Editing a minibinder against a DUF6455 domain protein

The surface that the binder covers is made of helices and loops, with aspartates and a glutamate set among leucines, arginines and the tyrosine that ends the chain. It belongs to a DUF6455 domain-containing protein from Rhodobacterales, and the binder is a helical miniprotein of 92 residues. Every structure and every verdict on binding here comes from prediction, not measurement.

Target sequence: MSEDAHRAYHEHLLGRMADVLGLDLDLEVDLTRLSRAQVERAVKRCMQCPDPSGCEIWLEEHGAGTDEAPQLCMNKALLEHLRDSY

Starting binder: VLNLSLDEVEEILERFLKRQKAKGSSAAKTQRILLRELIYVTFEFLKESKYANEVIAEIQKLMAEGGGKDLLKEIRAAMKIIRKKYEKVKAQ

The two are predicted to dock like this:
Amino acid sequence: MSEDAHRAYHEHLLGRMADVLGLDLDLEVDLTRLSRAQVERAVKRCMQCPDPSGCEIWLEEHGAGTDEAPQLCMNKALLEHLRDSY
Amino acid sequence: VLNLSLDEVEEILERFLKRQKAKGSSAAKTQRILLRELIYVTFEFLKESKYANEVIAEIQKLMAEGGGKDLLKEIRAAMKIIRKKYEKVKAQ
């Protein structure tokens, strides 16, 4: 898998994770709660995930939405912080 | 946040709504995201005043009554509430 395909796959997984938690990362960037650089770092963390297949299964199981990211998620702290900032 | 005017915030939220409609996102999910952001905006502009919690309660009520049926109208009504109190606080 090319580096570009690997990155795009994890950009998609990260976007799905945010969506399940009730977040939109592009909106957070537009509102200056998140920088583009922070998104790039989040994608790089997601690319280091040891179990992307487990992430996909978890996402399918939680498509209706949930309050917590799974323990395996490399971006759990970031996403839960954004969710709880209000 | 602090470097955005309320007019710029409203433009951003309305652009977000257009994107969600274009991709067919659930109105209910979109409304929940918008409410969270409007609460955040309220705190950012009114957090050092006694009005923040009152404005948040007003916004929660208007969106619950609107039920996501016309989210553009809900955004505009919420921003009007925030803007009115913000101008009142600034004038003091």

Each mutant is built on, and compared with, the best design so far, called the template. All edits are to the binder, and the starting binder is the first template.

1. True or false: Ile12Gln + Arg19Tyr + Gln20Lys weakens binding to the target? True, it is predicted to become far weaker. In the template's first helix, Ile12 rests against target Asp30 and Leu31, Arg19 forms a salt bridge with that same Asp30, and Gln20 grazes target Asp24. The mutant cannot be placed reliably on the target, so its contacts are unknown. Making the isoleucine polar and removing the arginine's charge may both loosen the hold on this patch, though the three edits cannot be separated.

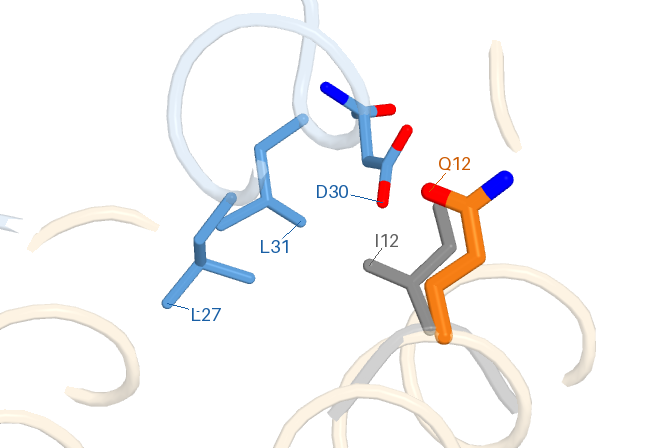
Ile12Gln, laid onto the template's pose near target Leu27, Asp30 and Leu31, with the old side chain gray, the new one orange and target residues blue. Dashes in these pictures mark polar contacts in a single prediction; the text counts only contacts that most of the models share.

2. Is Phe16Arg + Glu37Trp harmful or helpful? Very harmful, according to the prediction. Binder Phe16, in helix 1, lies against target Asp24 and Leu27, while binder Glu37, in helix 2, touches target Leu27 and Leu31 and pairs with target Arg33. No dependable arrangement emerges for the mutant. Tryptophan gives up the salt bridge and may be too bulky here, and the new arginine would bring a charge up against a leucine. Either could be responsible.

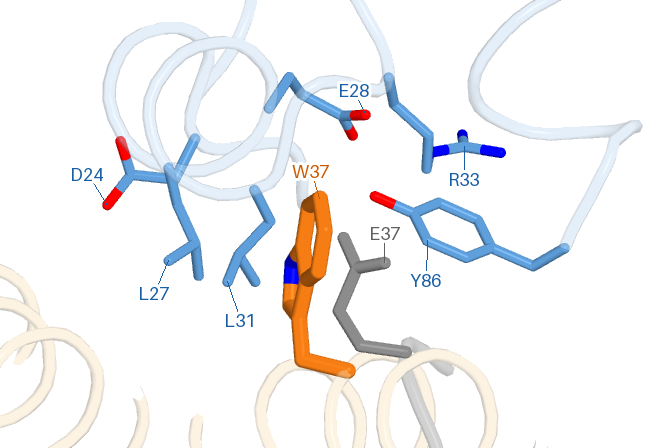
Glu37Trp among target Leu27, Glu28, Leu31 and Arg33.

3. Would Lys29Tyr + Arg36His bind any differently from the template? Yes, it is expected to bind more weakly. Both edits are in helix 2. Binder Lys29 has a salt bridge with target Asp19, which tyrosine reduces to a hydrogen bond. Binder Arg36 pairs with target Glu28 and hydrogen bonds to the backbone of target Leu82, whereas histidine hydrogen bonds to target Arg33 and leans on target Arg83. The lost charge pairs probably outweigh any relief from no longer having binder Arg36 close to the target's like-charged Arg33.

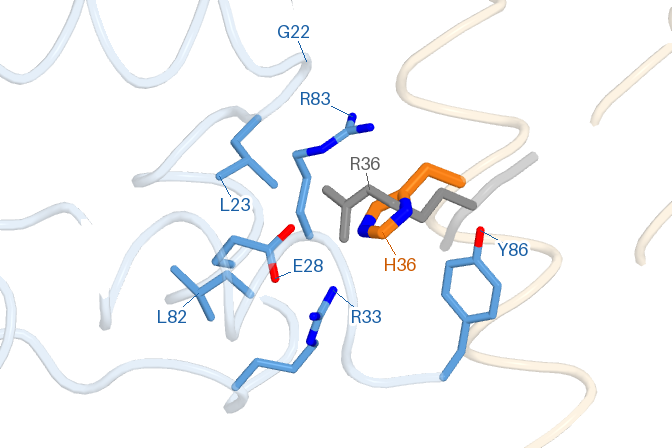
Arg36His with target Glu28, Arg33, Leu82 and Arg83.

4. How does Arg19Trp + Ile33Arg + Glu37Lys affect complex formation? The complex is predicted to be heavily disfavored. In the template, Arg19 pairs with target Asp30, Glu37 pairs with target Arg33, and Ile33 of helix 2 sits on Gly22 in a target loop. The mutant's position is too uncertain to read contacts from. Neither salt bridge could survive these replacements, however, and lysine would presumably be repelled by the arginine that glutamate attracts.

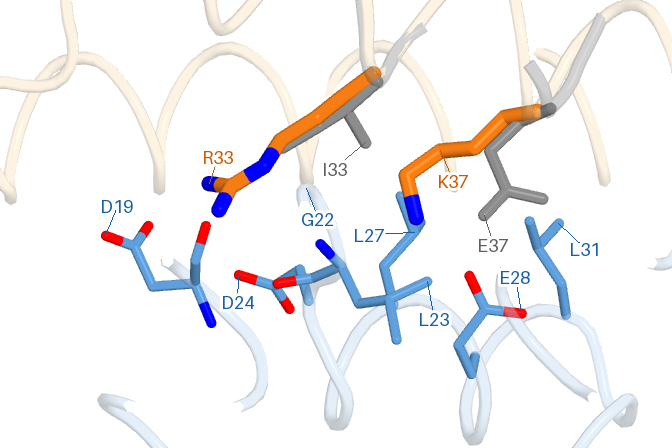
Glu37Lys and Ile33Arg, laid onto the template's pose near target Gly22, Leu27, Glu28 and Leu31.

5. What happens to binding in the Glu37Gln + Tyr40Trp mutant? It is predicted to stay about level. Binder Gln37 keeps the leucine contacts and trades the salt bridge for hydrogen bonds to target Arg33 and Tyr86, while shedding a negative charge near target Glu28. Further along helix 2, Tyr40 lies against target Arg33, and tryptophan also reaches target Leu31 and Tyr86. Binder Gln20 gains a hydrogen bond to target Asp24 as well. These gains may simply offset the lost charge pair, and the starting binder remains the template.

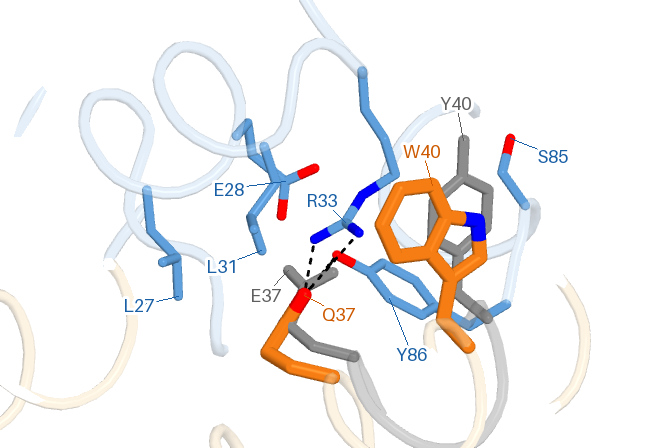
Glu37Gln and Tyr40Trp beside target Leu27, Leu31, Arg33 and Tyr86.

6. True or false: Gln20Arg + Lys29Arg + Lys73Ala makes a weaker binder? False, it is predicted to make a stronger one. Where binder Gln20 only brushes target Asp24, arginine forms salt bridges with target Asp19 and Asp24. Binder Arg29 keeps the lysine's bridge to target Asp19 and adds hydrogen bonds to the target backbone at Asp19, Gly63 and Ala64. Binder Val9 also settles onto target Leu31, while position 73, in helix 4, has no lasting contact before or after. Arginine's reach and multiple hydrogen bond donors plausibly suit these carboxylates and backbone carbonyls, although no edit is tested alone. All three pass into the new template.

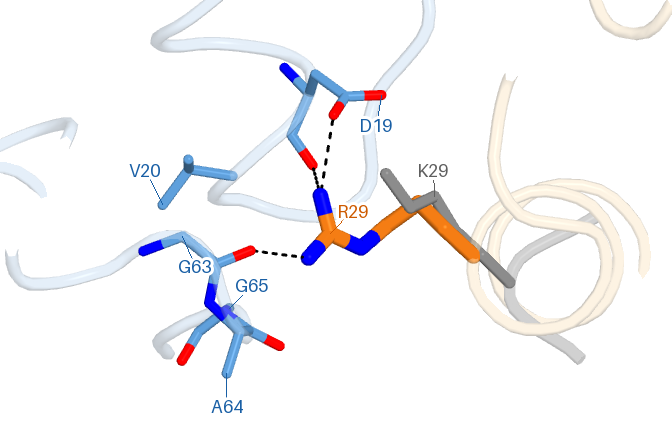
Lys29Arg with target Asp19, Gly63 and Ala64.

7. Is Ile33Arg + Tyr40Asn harmful or helpful? Severely harmful, as modelled. Binder Ile33 covers target Gly22 and Asp24. Its replacement hydrogen bonds to target Tyr86 and the Gly22 backbone and pairs with target Glu28, but also approaches the target's own Arg33. Binder Asn40 hardly reaches target Arg33 and Tyr86, against which the tyrosine lies. Elsewhere, binder Val9 leaves target Leu31, and binder Arg29 and Arg36 lose their bonds to the target backbone at Ala64 and Leu82. Repulsion, the missing ring or both may unsettle the wider interface.

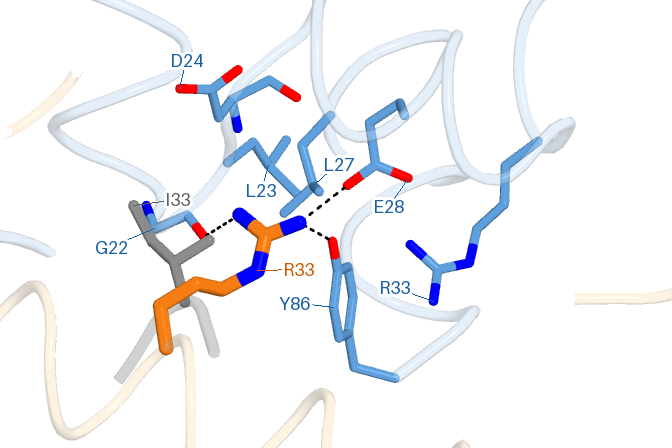
Binder edit Ile33Arg among target Gly22, Glu28, Arg33 and Tyr86.

8. Would Leu2Tyr + Arg20Thr bind any differently from the template? Yes, far more weakly in the prediction. Leu2, in the binder's opening loop, only skims target Leu31 and Thr32, whereas binder Arg20 bridges target Asp19 and Asp24. The mutant finds no convincing placement. Short, neutral threonine cannot replace those salt bridges, which makes it the likelier cause, though the tyrosine may contribute.

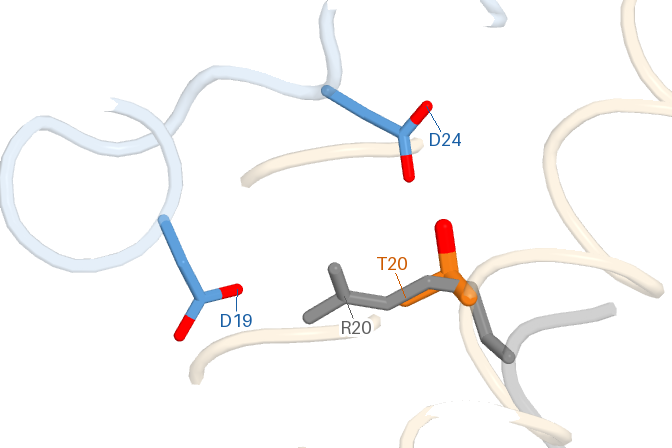
Arg20Thr, laid onto the template's pose beside target Asp19 and Asp24.

9. What does Leu2Phe + Ile12Asn + Leu13Tyr do to complex formation? It is predicted to disfavor it greatly. Binder Leu2 has only a light touch on the target, as does binder Leu13 at target Leu27, but binder Ile12 sits against target Asp30 and Leu31. The modelled complex is too doubtful to supply new contacts. As in mutant 1, a polar residue at position 12 accompanies a steep drop, suggesting a need for hydrophobic packing there, but crowding by the new rings is also possible.

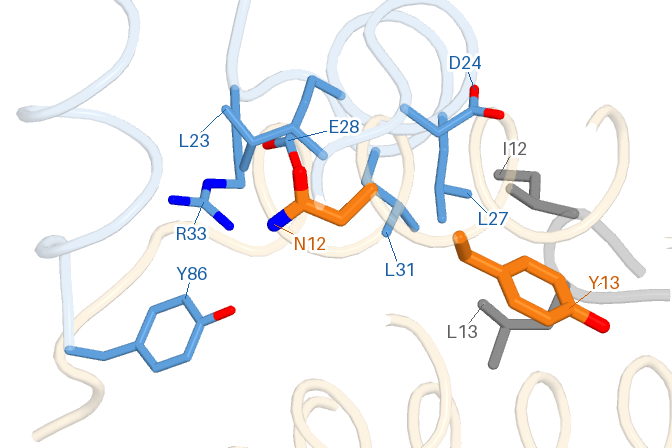
Ile12Asn and Leu13Tyr, laid onto the template's pose near target Leu27 and Leu31.

10. What happens to binding in the Phe16Gly + Lys85Met mutant? It is predicted to go up. Binder Gly16 gives up the ring's packing against target Asp24 and Leu27, retaining just a faint contact with the leucine. Binder Arg19 loses a salt bridge to target Asp24, and binder Arg29 its bond to the backbone of target Asp19, while binder Phe43 comes to rest on target Tyr86. Position 85, in helix 4, makes no stable contact in either form. The contacts do not readily explain the gain, though removing the ring may let the helices seat differently. Both edits are carried into the template.

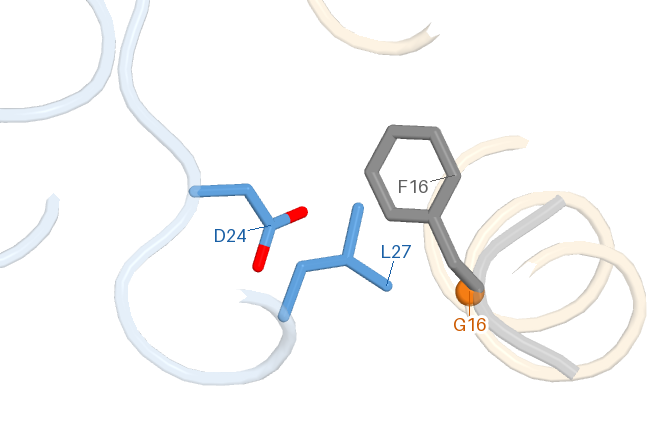
Phe16Gly next to target Asp24 and Leu27.

11. True or false: Gly16Phe + Lys18Ala + Val55Ala weakens binding? True, the computed binding is weaker. The restored ring again meets target Asp24 and Leu27, and binder Arg19 regains its bridge to that aspartate, but binder Ile33 loses contact with it. Positions 18 and 55, in helices 1 and 3, have no persistent contact either way. Since binder Met85 is still present, the result hints that glycine matters in mutant 10, although the two alanines could carry a cost of their own.

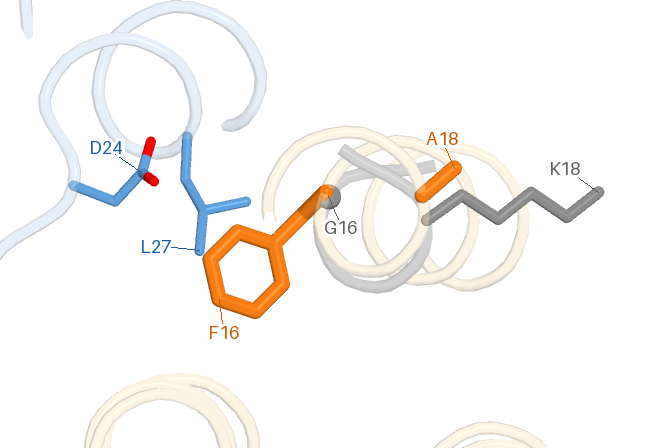
Gly16Phe and Lys18Ala with target Asp24 and Leu27.

12. Is Tyr40Phe + Lys47Gly harmful or helpful? Neither, by the prediction. Phenylalanine lies against target Arg33 and Tyr86 just as tyrosine does, which suggests that the hydroxyl is dispensable. Position 47, in a binder loop, does not engage the target with either residue. Binder Glu37 picks up a salt bridge with target Arg33 without evident benefit, and the template is unchanged.

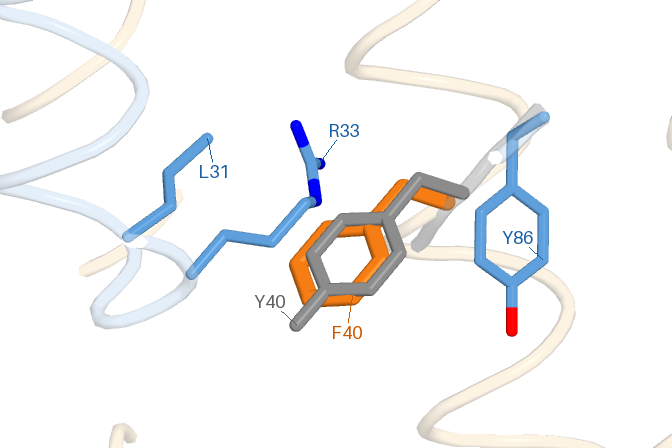
Tyr40Phe with target Leu31, Arg33 and Tyr86.

13. Would Glu8Gln + Tyr40Phe bind any differently from the template? No, its expected binding is essentially the same. Position 8, in helix 1, has no regular partner on the target whether charged or neutral. Binder Phe40 again preserves the contacts with target Arg33 and Tyr86, consistent with the ring doing the work. Neither edit is kept.

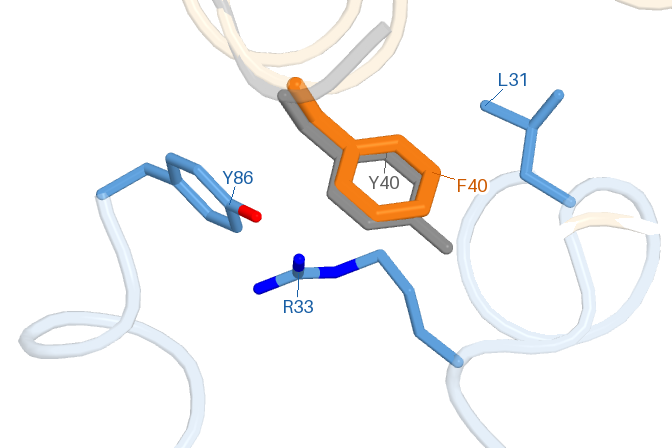
Tyr40Phe beside target Leu31, Arg33 and Tyr86.

14. How does complex formation respond to Leu4Ile + Arg19Glu + Ile39Arg? It is predicted to be sharply disfavored. In the template, loop residue Leu4 touches target Leu31, Arg19 lies along target Asp26 and pairs with target Asp30, and Ile39 of helix 2 just reaches target Tyr86. The mutant yields no trustworthy structure of the complex. A glutamate facing two aspartates is the most obvious suspect, but the other edits cannot be cleared.

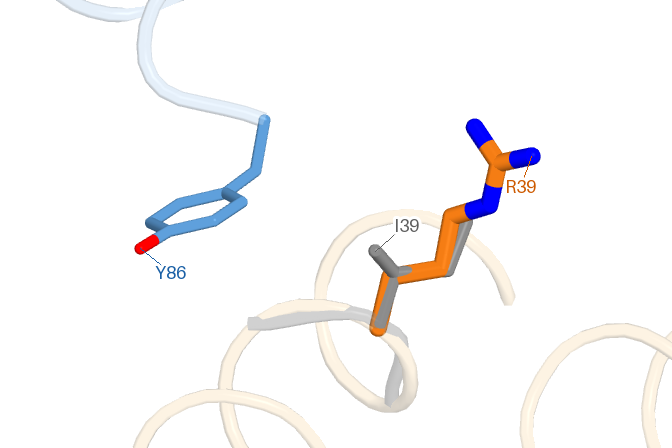
Ile39Arg, laid onto the template's pose near target Tyr86.

15. What happens to binding in the Arg20His + Arg36Thr + Tyr40Glu mutant? It is predicted to fall a long way. Binder His20 offers only a hydrogen bond to target Asp24 in place of the arginine's salt bridges. Binder Thr36 loses the contacts with target Leu23, Glu28 and Leu82 and merely grazes target Tyr86, while binder Glu40 still lies against target Arg33 and Tyr86. New salt bridges join binder Arg19 to target Asp24 and binder Glu37 and Glu44 to target Arg33, but binder Ile33 and Glu37 come away from target Asp24 and Leu31, respectively. The new pairs apparently cannot make up for the two arginines and the ring.

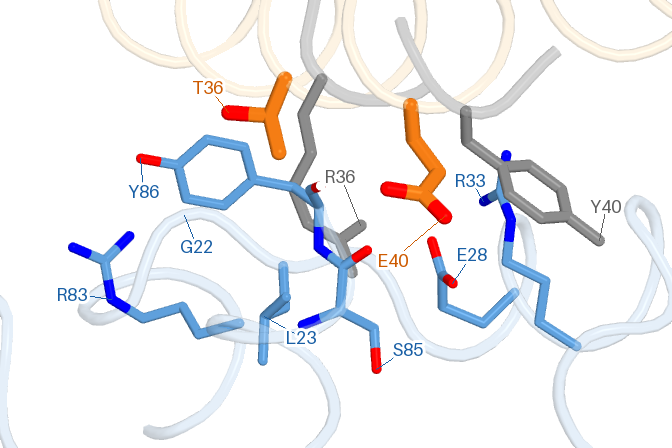
Tyr40Glu and Arg36Thr among target Leu23, Glu28, Arg33 and Tyr86.

16. True or false: Leu4Lys + Tyr40Phe makes a weaker binder? False, predicted binding hardly shifts. Binder Lys4 gives up the leucine's contact with target Leu31 and only skims target Asp30 and Thr32. Binder Leu2 moves onto that Leu31, perhaps compensating, and binder Phe40 keeps the contacts with target Arg33 and Tyr86. The template stays as it is.

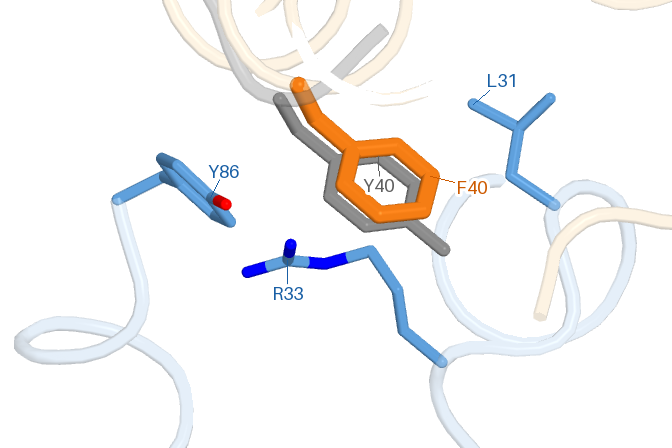
Tyr40Phe near target Leu31, Arg33 and Tyr86.

The best design overall is mutant 10, which carries Phe16Gly + Gln20Arg + Lys29Arg + Lys73Ala + Lys85Met. It is predicted to bind far better than the starting binder, and its interface is modelled with confidence.

Final binder: VLNLSLDEVEEILERGLKRRKAKGSSAARTQRILLRELIYVTFEFLKESKYANEVIAEIQKLMAEGGGKDLLAEIRAAMKIIRKMYEKVKAQ

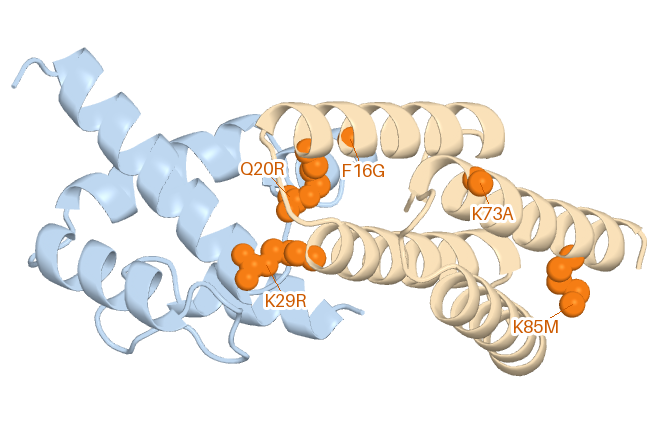
The whole final complex, with the target pale blue, the binder pale orange and the side chains that differ from the start as orange spheres.

The predictions favor a binder that meets this target's acidic residues with arginines. Binder Arg19 pairs with target Asp30, Arg20 with target Asp19 and Asp24, Arg29 with target Asp19, and Arg36 with target Glu28, and the last two arginines also hydrogen bond to the target backbone. Nonpolar packing accompanies these charges: binder Leu4, Val9 and Ile12 gather around target Leu31, binder Ile33 covers target Gly22 and Asp24, and the side chain of binder Glu37 lies across target Leu27 and Leu31. An aromatic ring at binder position 40 suits target Arg33 and Tyr86, with binder Phe43 joining it on the tyrosine. At position 16, glycine appears preferable to phenylalanine.

Lysine at binder position 4 and phenylalanine at 40 seem tolerated, as does glutamine at 37 together with tryptophan at 40 in the starting binder. The predictions argue against replacing the four arginines with neutral or acidic residues, and against a polar residue at 12, arginine at 33, tryptophan or lysine at 37, or loss of the ring at 40. Because every mutant combines edits, each of these preferences is an inference from changes made together.